A protein surface that mixes charges, small nonpolar patches and exposed loop backbone poses a chemical problem: a binder must cover the greasy parts while replacing the water it strips from the polar ones. Our example is a PAS domain-containing protein from Emiliania huxleyi, and the binder is an antibody Fv. All structures and binding effects here, however plausible, are computed rather than measured.

Target: MASIVLDQGERIVAVNSAWTRLCGFSANEALGSSPKLLQGPKTDTREARAFAEACRLGSASTTLTNYRKDGSPFTHRIRSRRVLDASGRVYYLSEGREVHGGPAGR

Starting binder: VH: EVQLQQSGADLVKPGASVKLSCTASGFTVSSYFIHWVKQRPEQGLEWIGRIYTAEGDIKYDPKFQGKATITTDTSSNTAYLQLSSLTSEDTAVYYCASGVGIPHLGMRYWGQGTSVTVSS VL: DIQMTQSPASLSASVGETVTITCRASGNVDFFVAWYQQKQGKSPQLLVYSASKLADGVPSRFSGSGSGTQYSLKINSLQPEDFGSYYCQHVDWEPSTFGGGTKLEIK

Predicted complex (target, then binder):
């Protein structure tokens, strides 16, 4: 399962190998960047904003058109949840996969 | 090895049009984002626009709308910048450039530049 | 419509000094800032992308930083080959914008 971890500022602080294969970015290219790195011309930015806001309140799922490093679009199913570490520091744990058939094929 | 080879210098008259070329080697021009950048003598860089042919995605800086037209020809692996209704303000060096993926990663590869001189 | 205000426009420094060049964006650019070096008569060369990532082959004396609307390029221990012009750029899917540039000259 492709996974990333965001810090409280919503910057990428960890990725796994499944995520780098899905999205095409190396860990070095992704770490410290915004997950908006995946958004592009056909991304529904209103839905992306609503998803991020819902995640700040707990957990959410969405399906977006996102973009790999090479600029190719894909239908990206994302689930994310807010967690705290022992010090009360906030993180977001996100899982994603490519969906074939697009949002209309639900 | 990625390389961008640009066409040679042009001397053109006011009111005419010019078409500059940028031939890619080491990658397919339709698979990468190709940008065009203007630099007037002793001035800074101005972004003109970009094309991503694989998705039919073309963007221009608003100040170049109607002035510049960016196209590609995949059979010759070449990108083009056409400039219309030339004036002395169009006298500049024009660069093509490409990134290693989406635009956010910057413009890694640059052509050598093409000098355009509009003589009145 | 993002504007990039780069400062200073020119800067004189000696070999071995440390300099900082800044760019202010007219709105939040989400770290999507690149920095370029251009030596006289040459094409620009990418130094930094995504605000802080060094392009391959760029010496570690260059560093980029910033967030929100404020971004900086720092050059530690200037070398003779570092003199030239520097440009910031906001670059994403939307139309891009360069800063006005900084000419770095030997004192």
């Amino acid at each position: 399962m492709a996974s990333i971890v965001l810090d409280q500022g919503e910057r990428i602080v960890a990725v796994n190998s499944a995520w780098t294969r899905l999205c095409g970015f190396s860990a070095n290219e992704a770490l410290g960047s915004s997950p908006k790195l995946l958004q592009g011309p056909k991304t529904d930015t209103r839905e992306a904003r609503a998803f991020a806001e819902a995640c700040r309140l707990g957990s959410a799922s969405t399906t977006l058109t996102n973009y790999r490093k090479d600029g190719s679009p894909f239908t990206h199913r994302i689930r994310s949840r807010r967690v705290l570490d022992a010090s009360g520091r906030v993180y977001y744990l996100s899982e994603g996969r490519e969906v074939h058939g697009g949002p209309a094929g639900r | 090895e990625v390389q961008l080879q640009q066409s040679g210098a042009d001397l053109v008259k006011p009111g005419a049009s010019v078409k500059l070329s940028c031939t890619a080697s080491g990658f397919t021009v339709s698979s990468y984002f190709i940008h065009w950048v203007k630099q007037r003598p002793e001035q800074g860089l101005e972004w003109i626009g970009r094309i991503y042919t694989a998705e039919g995605d073309i963007k221009y800086d608003p100040k170049f709308q109607g002035k510049a037209t960016i196209t590609t020809d995949t059979s010759s692996n070449t990108a083009y910048l056409q400039l219309s209704s030339l004036t002395s303000e169009d006298t500049a060096v024009y660069y093509c450039a490409s990134g290693v993926g989406i635009p956010h990663l910057g413009m890694r590869y640059w052509g050598q530049g093409t000098s355009v001189t509009v003589s009145s | 419509d993002i504007q990039m205000t780069q400062s200073p426009a020119s800067l004189s420094a000696s070999v071995g000094e440390t300099v900082t060049i800044t760019c202010r964006a007219s709105g939040n650019v989400d770290f999507f800032v690149a920095w370029y070096q251009q030596k006289q008569g040459k094409s620009p060369q990418l130094l930094v992308y995504s605000a802080s990532k060094l392009a391959d082959g760029v010496p570690s004396r260059f560093s980029g930083s910033g967030s929100g609307t404020q971004y900086s390029l720092k050059i530690n221990s200037l070398q003779p080959e570092d003199f030239g012009s520097y440009y910031c750029q906001h670059v994403d899917w939307e139309p891009s914008t360069f800063g006005g540039g900084t000419k770095l000259e030997i004192k």

Numbering is sequential along each chain. Binder residues are marked heavy or light, and the others belong to the target. Each design is compared with the parent sequence, the best found so far, beginning with the starting binder.

Relative to the parent sequence, heavy S31D + light K53F is predicted to reduce binding sharply. Light K53 donates hydrogen bonds to the backbone of N28 and L31, which phenylalanine cannot do. Heavy S31 only grazes D70, but an aspartate there might repel it. The variant has no reliable pose, so both explanations are inferences.

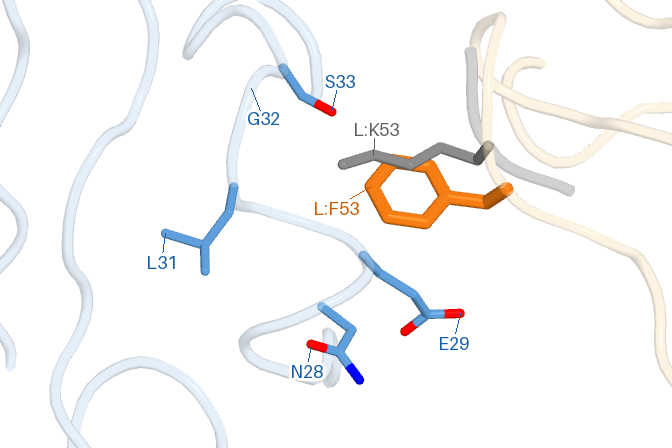
Light K53F near target N28, E29 and L31, with the old side chain gray, the new one orange and target residues blue. The close-ups each come from a single predicted structure, whose polar contacts are dashed; the text goes by what most predictions agree on, which may be fewer bonds.

When we assess heavy Y52F + light S50D, the modelled binder underperforms the parent sequence. Heavy Y52 lies against G71 and hydrogen-bonds to the D70 backbone, while light S50 makes no lasting contact. Either the missing hydroxyl or the added charge could be responsible, and the new pose is too uncertain to tell.

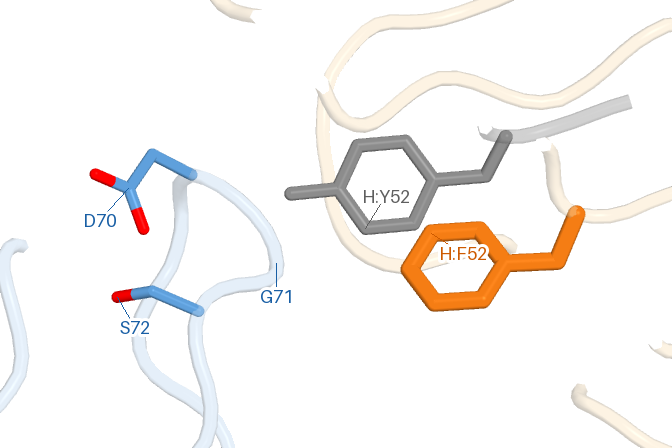
Heavy Y52F beside target D70, G71 and S72.

The heavy T53S + heavy I102V variant's predicted affinity increases. In CDR-H3, valine gives up isoleucine's contact with L37 but still meets F25 and K69 and keeps the backbone-to-backbone hydrogen bond with K69. Heavy position 53 stays clear of the target. A smaller side chain may seat more easily, though the contacts do not explain the gain. Both mutations carry forward.

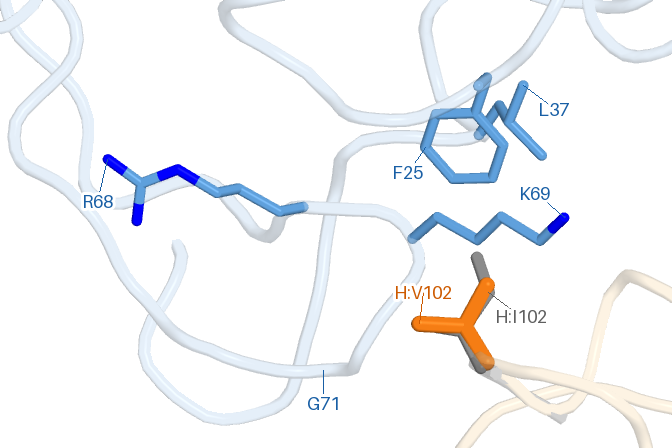
Heavy I102V among target F25, L37 and K69.

For heavy E55V + heavy H104Y, computed target engagement falls far below that of the parent sequence. Heavy H104 rests on L37 and hydrogen-bonds to its backbone, whereas heavy E55 merely brushes P73. Tyrosine may be too long to replace the compact imidazole, but without a dependable pose we cannot clear the valine.

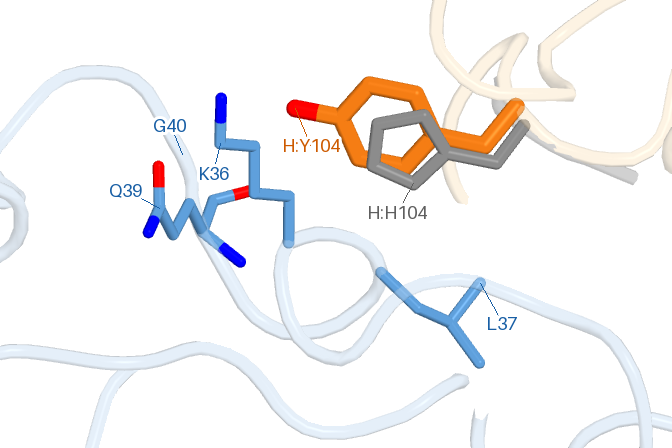
Heavy H104Y near target K36, L37 and Q39, with the variant laid onto the earlier design's pose.

If we introduce light D30T + light K53Q, we expect much looser binding. Light D30 forms a salt bridge with K36, which threonine cannot reproduce. Glutamine can donate hydrogen bonds, but lacks the reach and charge that light K53 brings to the N28 and L31 backbone. No convincing pose emerges, and either loss could matter.

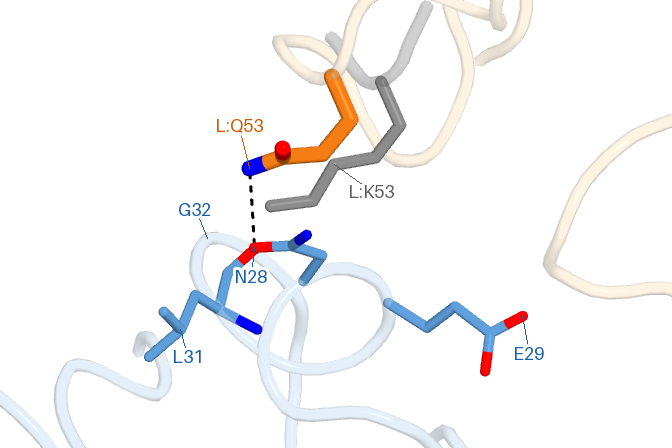
Light K53Q near target N28, E29 and L31.

Against the parent sequence, heavy Y32R + light E94R is predicted to make a better binder. Neither position holds a steady contact before or after. Elsewhere, heavy E55 gains contact with P73, heavy D57 with P41 and heavy V100 with K69, while heavy Y52 loses its bond to D70. The effect seems indirect, perhaps through loop positioning or overall charge. Both arginines are kept.

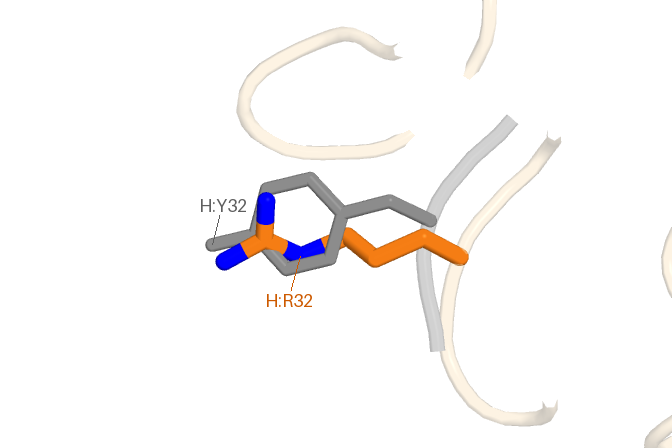
Heavy Y32R, with no target residue close enough to be drawn.

What heavy A54R + light F32Y does to predicted binding is improve it. Heavy R54 reaches the D70 and G71 backbone with hydrogen bonds and leans on S72, where alanine had no stable contact. Light Y32 keeps the ring against K36 and L37, adds S34, and hydrogen-bonds to the S34 and L37 backbone. Heavy E55 also shifts from P73 to K42 and Y67. Both new donors plausibly suit exposed carbonyls, and this becomes the parent sequence.

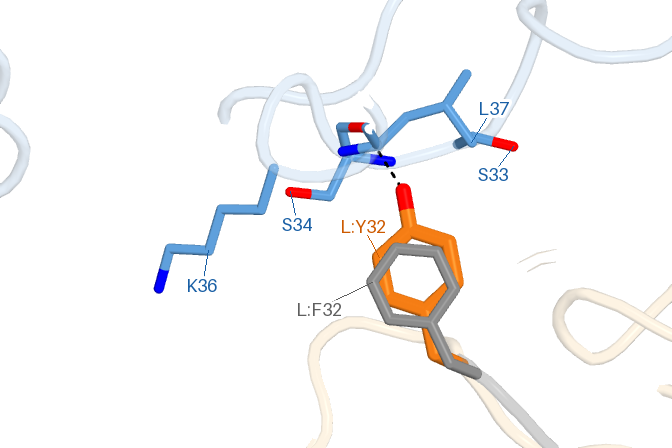
Light F32Y beside target S34, K36 and L37.

On assessing heavy E55F + heavy L105Y, we find that the modelled binder greatly underperforms the parent sequence. Heavy E55 lies along K42 and hydrogen-bonds to Y67, and heavy L105 covers F25 and K69. Phenylalanine cannot make that bond, and tyrosine may crowd the leucine's patch, although the variant has no trustworthy pose to confirm this.

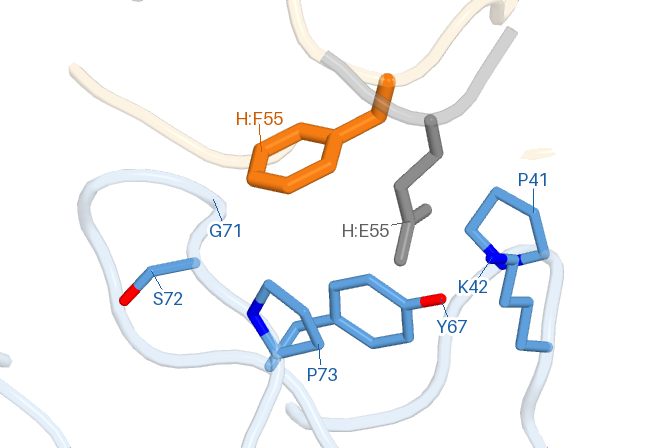
Heavy E55F near target K42, Y67 and P73.

With light F31G + light Y32F, predicted affinity rises. Glycine nearly abandons the old ring's contact with R11. Light F32, now restored, loses the hydrogen bonds but still covers S34, K36 and L37, so the hydroxyl appears dispensable here. Fewer contacts do not explain a gain, though glycine might let CDR-L1 settle more comfortably. Both mutations enter the parent sequence.

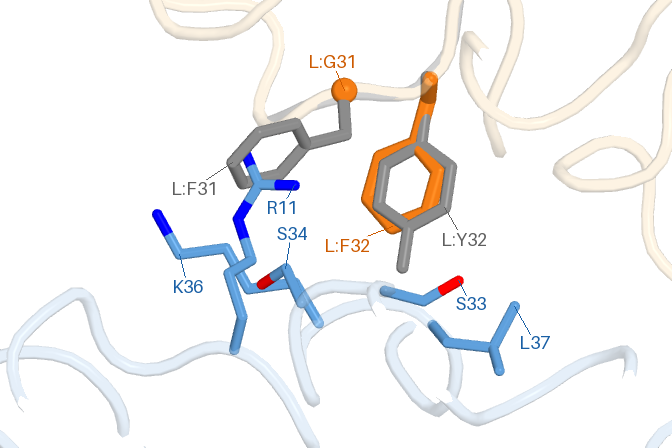
Light Y32F and light F31G near target R11, S34, K36 and L37.

The computed effect of light D30Q + light Y49G on target engagement is a large reduction. Glutamine still touches K36 but forfeits the salt bridge. Light Y49, a framework residue, only skims N28 and E29, yet its ring may support nearby loops. Heavy H104 also loses its bond to the K36 backbone, and light F32 its contact with S34. This is consistent with a need for the acid, without isolating it.

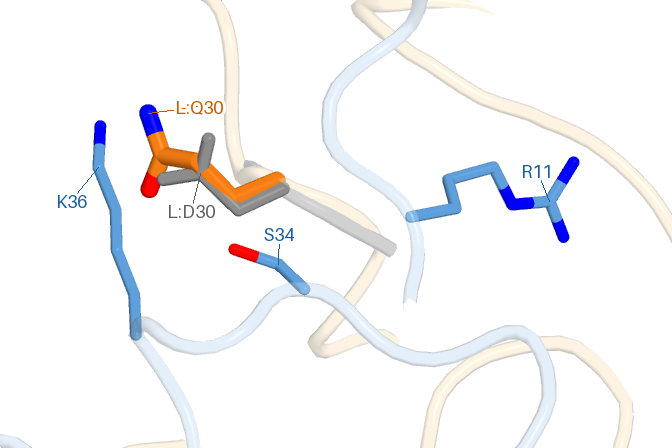
Light D30Q near target R11, S34 and K36.

If we introduce heavy F33L + heavy Y52N, we expect steady binding. Leucine loses the ring's contact with P41, and asparagine gives up tyrosine's hydrogen bond and most of its contact with G71. Heavy E55 loses its bond to Y67, but heavy V100 and heavy G101 engage K69, perhaps compensating. Neither ring seems indispensable, though the parent sequence stays.

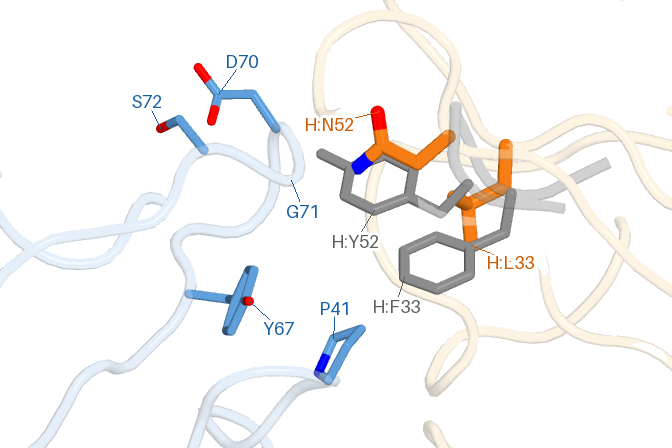
Heavy Y52N and heavy F33L near target P41, D70 and G71.

Against the parent sequence, heavy Y52N + light G31P is predicted to leave a much poorer binder. Asparagine loses touch with G71. Proline presses against R11, S33 and S34, more contact than glycine makes, but light D30 switches its salt bridge from K36 to R11. Since heavy Y52N is tolerated in the previous pairing, suspicion falls on the rigid proline distorting CDR-L1.

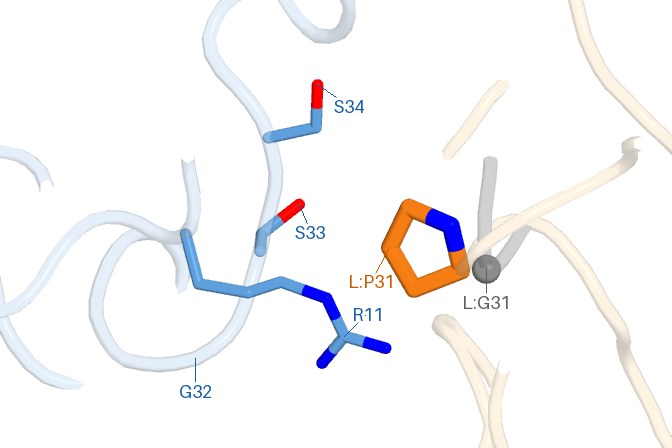
Light G31P near target R11, S33 and S34.

In the model, heavy F33Q + light F32L cuts binding severely. Glutamine scarcely reaches P41, and leucine loses the ring's hold on S34, K36 and L37. Heavy H104 loses its bond to K36 as well, and a new salt bridge from heavy E55 to K42 does not make up the difference. Nonpolar character alone may be insufficient at light position 32.

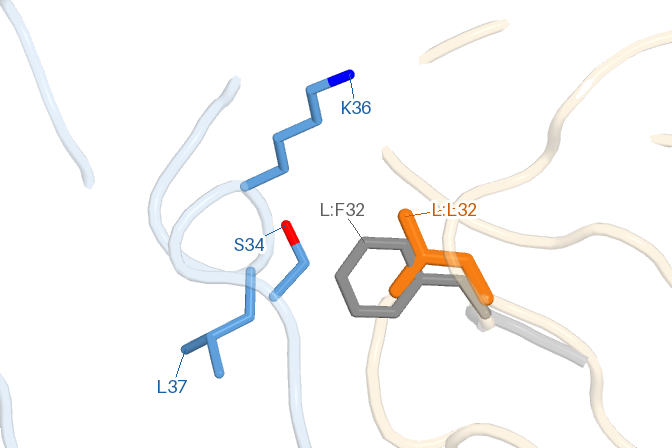
Light F32L near target S34, K36 and L37.

Assessed next, heavy Y52V + light F32N falls far short of the parent sequence in predicted binding. Valine leaves G71 and just grazes P41. Asparagine makes none of light F32's contacts, and heavy H104 loses its bonds to the K36 and Q39 backbone. The light-chain ring may help hold that histidine in place.

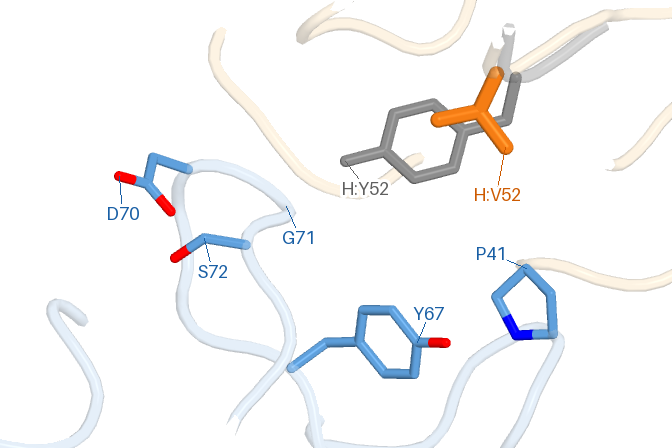
Heavy Y52V near target P41, D70 and G71.

The heavy Y52L + light F32I variant's predicted affinity decreases. Leucine keeps only glancing contact with D70 and G71, and isoleucine fails to engage the patch that light F32 covers. Heavy R54 gains a salt bridge with D70, which may soften the loss. Every nonaromatic replacement at light position 32 loses these contacts, though each comes with a second mutation.

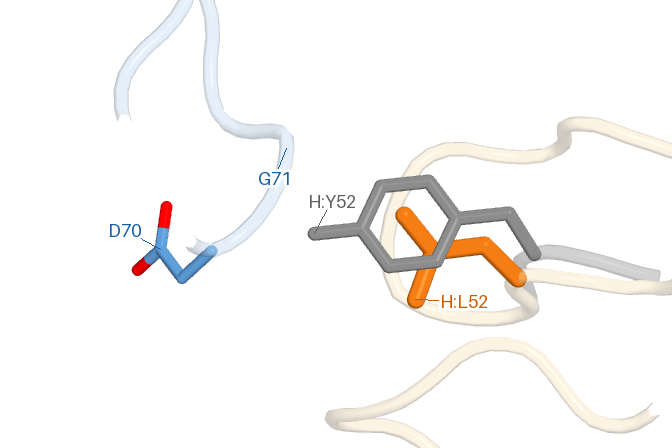
Heavy Y52L near target D70 and G71, with the old binder laid onto the new pose.

The best design overall carries heavy Y32R + T53S + A54R + I102V and light F31G + E94R. It has a confidently modelled interface and is predicted to bind far better than the starting binder.

Final sequence: VH: EVQLQQSGADLVKPGASVKLSCTASGFTVSSRFIHWVKQRPEQGLEWIGRIYSREGDIKYDPKFQGKATITTDTSSNTAYLQLSSLTSEDTAVYYCASGVGVPHLGMRYWGQGTSVTVSS VL: DIQMTQSPASLSASVGETVTITCRASGNVDGFVAWYQQKQGKSPQLLVYSASKLADGVPSRFSGSGSGTQYSLKINSLQPEDFGSYYCQHVDWRPSTFGGGTKLEIK

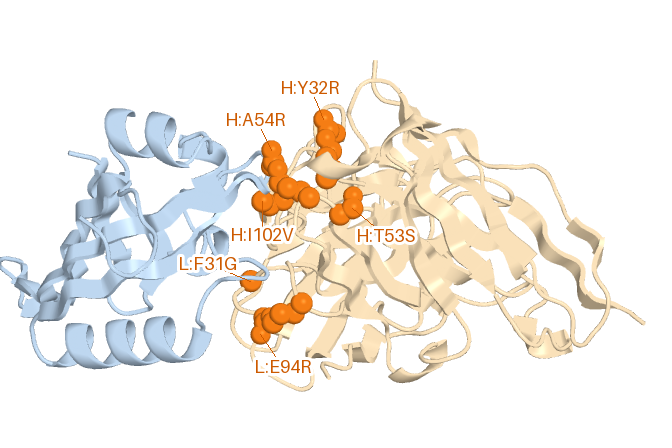
The whole final complex, with the target pale blue, the binder pale orange and side chains that differ from the start as orange spheres.

For this target, the predictions favor an aromatic ring at light 32 over S34, K36 and L37, an acid at light 30 for K36, and lysine at light 53 for the N28 and L31 backbone. Light W93, never varied, covers the stretch around P41. In CDR-H3 they favor modest aliphatic side chains at heavy 102 and 105 against F25 and K69, with histidine at heavy 104 bonding to backbone around L37. In CDR-H2 they favor arginine at heavy 54 beside S72 and glutamate at heavy 55 for Y67, while the rings at heavy 33 and 52 are more negotiable.

They disfavor neutralizing light 30 or 53, removing the ring at light 32, placing proline rather than glycine at light 31, enlarging heavy 104 or 105, and making heavy 55 nonpolar. Because the mutations come in pairs, each of these preferences remains an inference.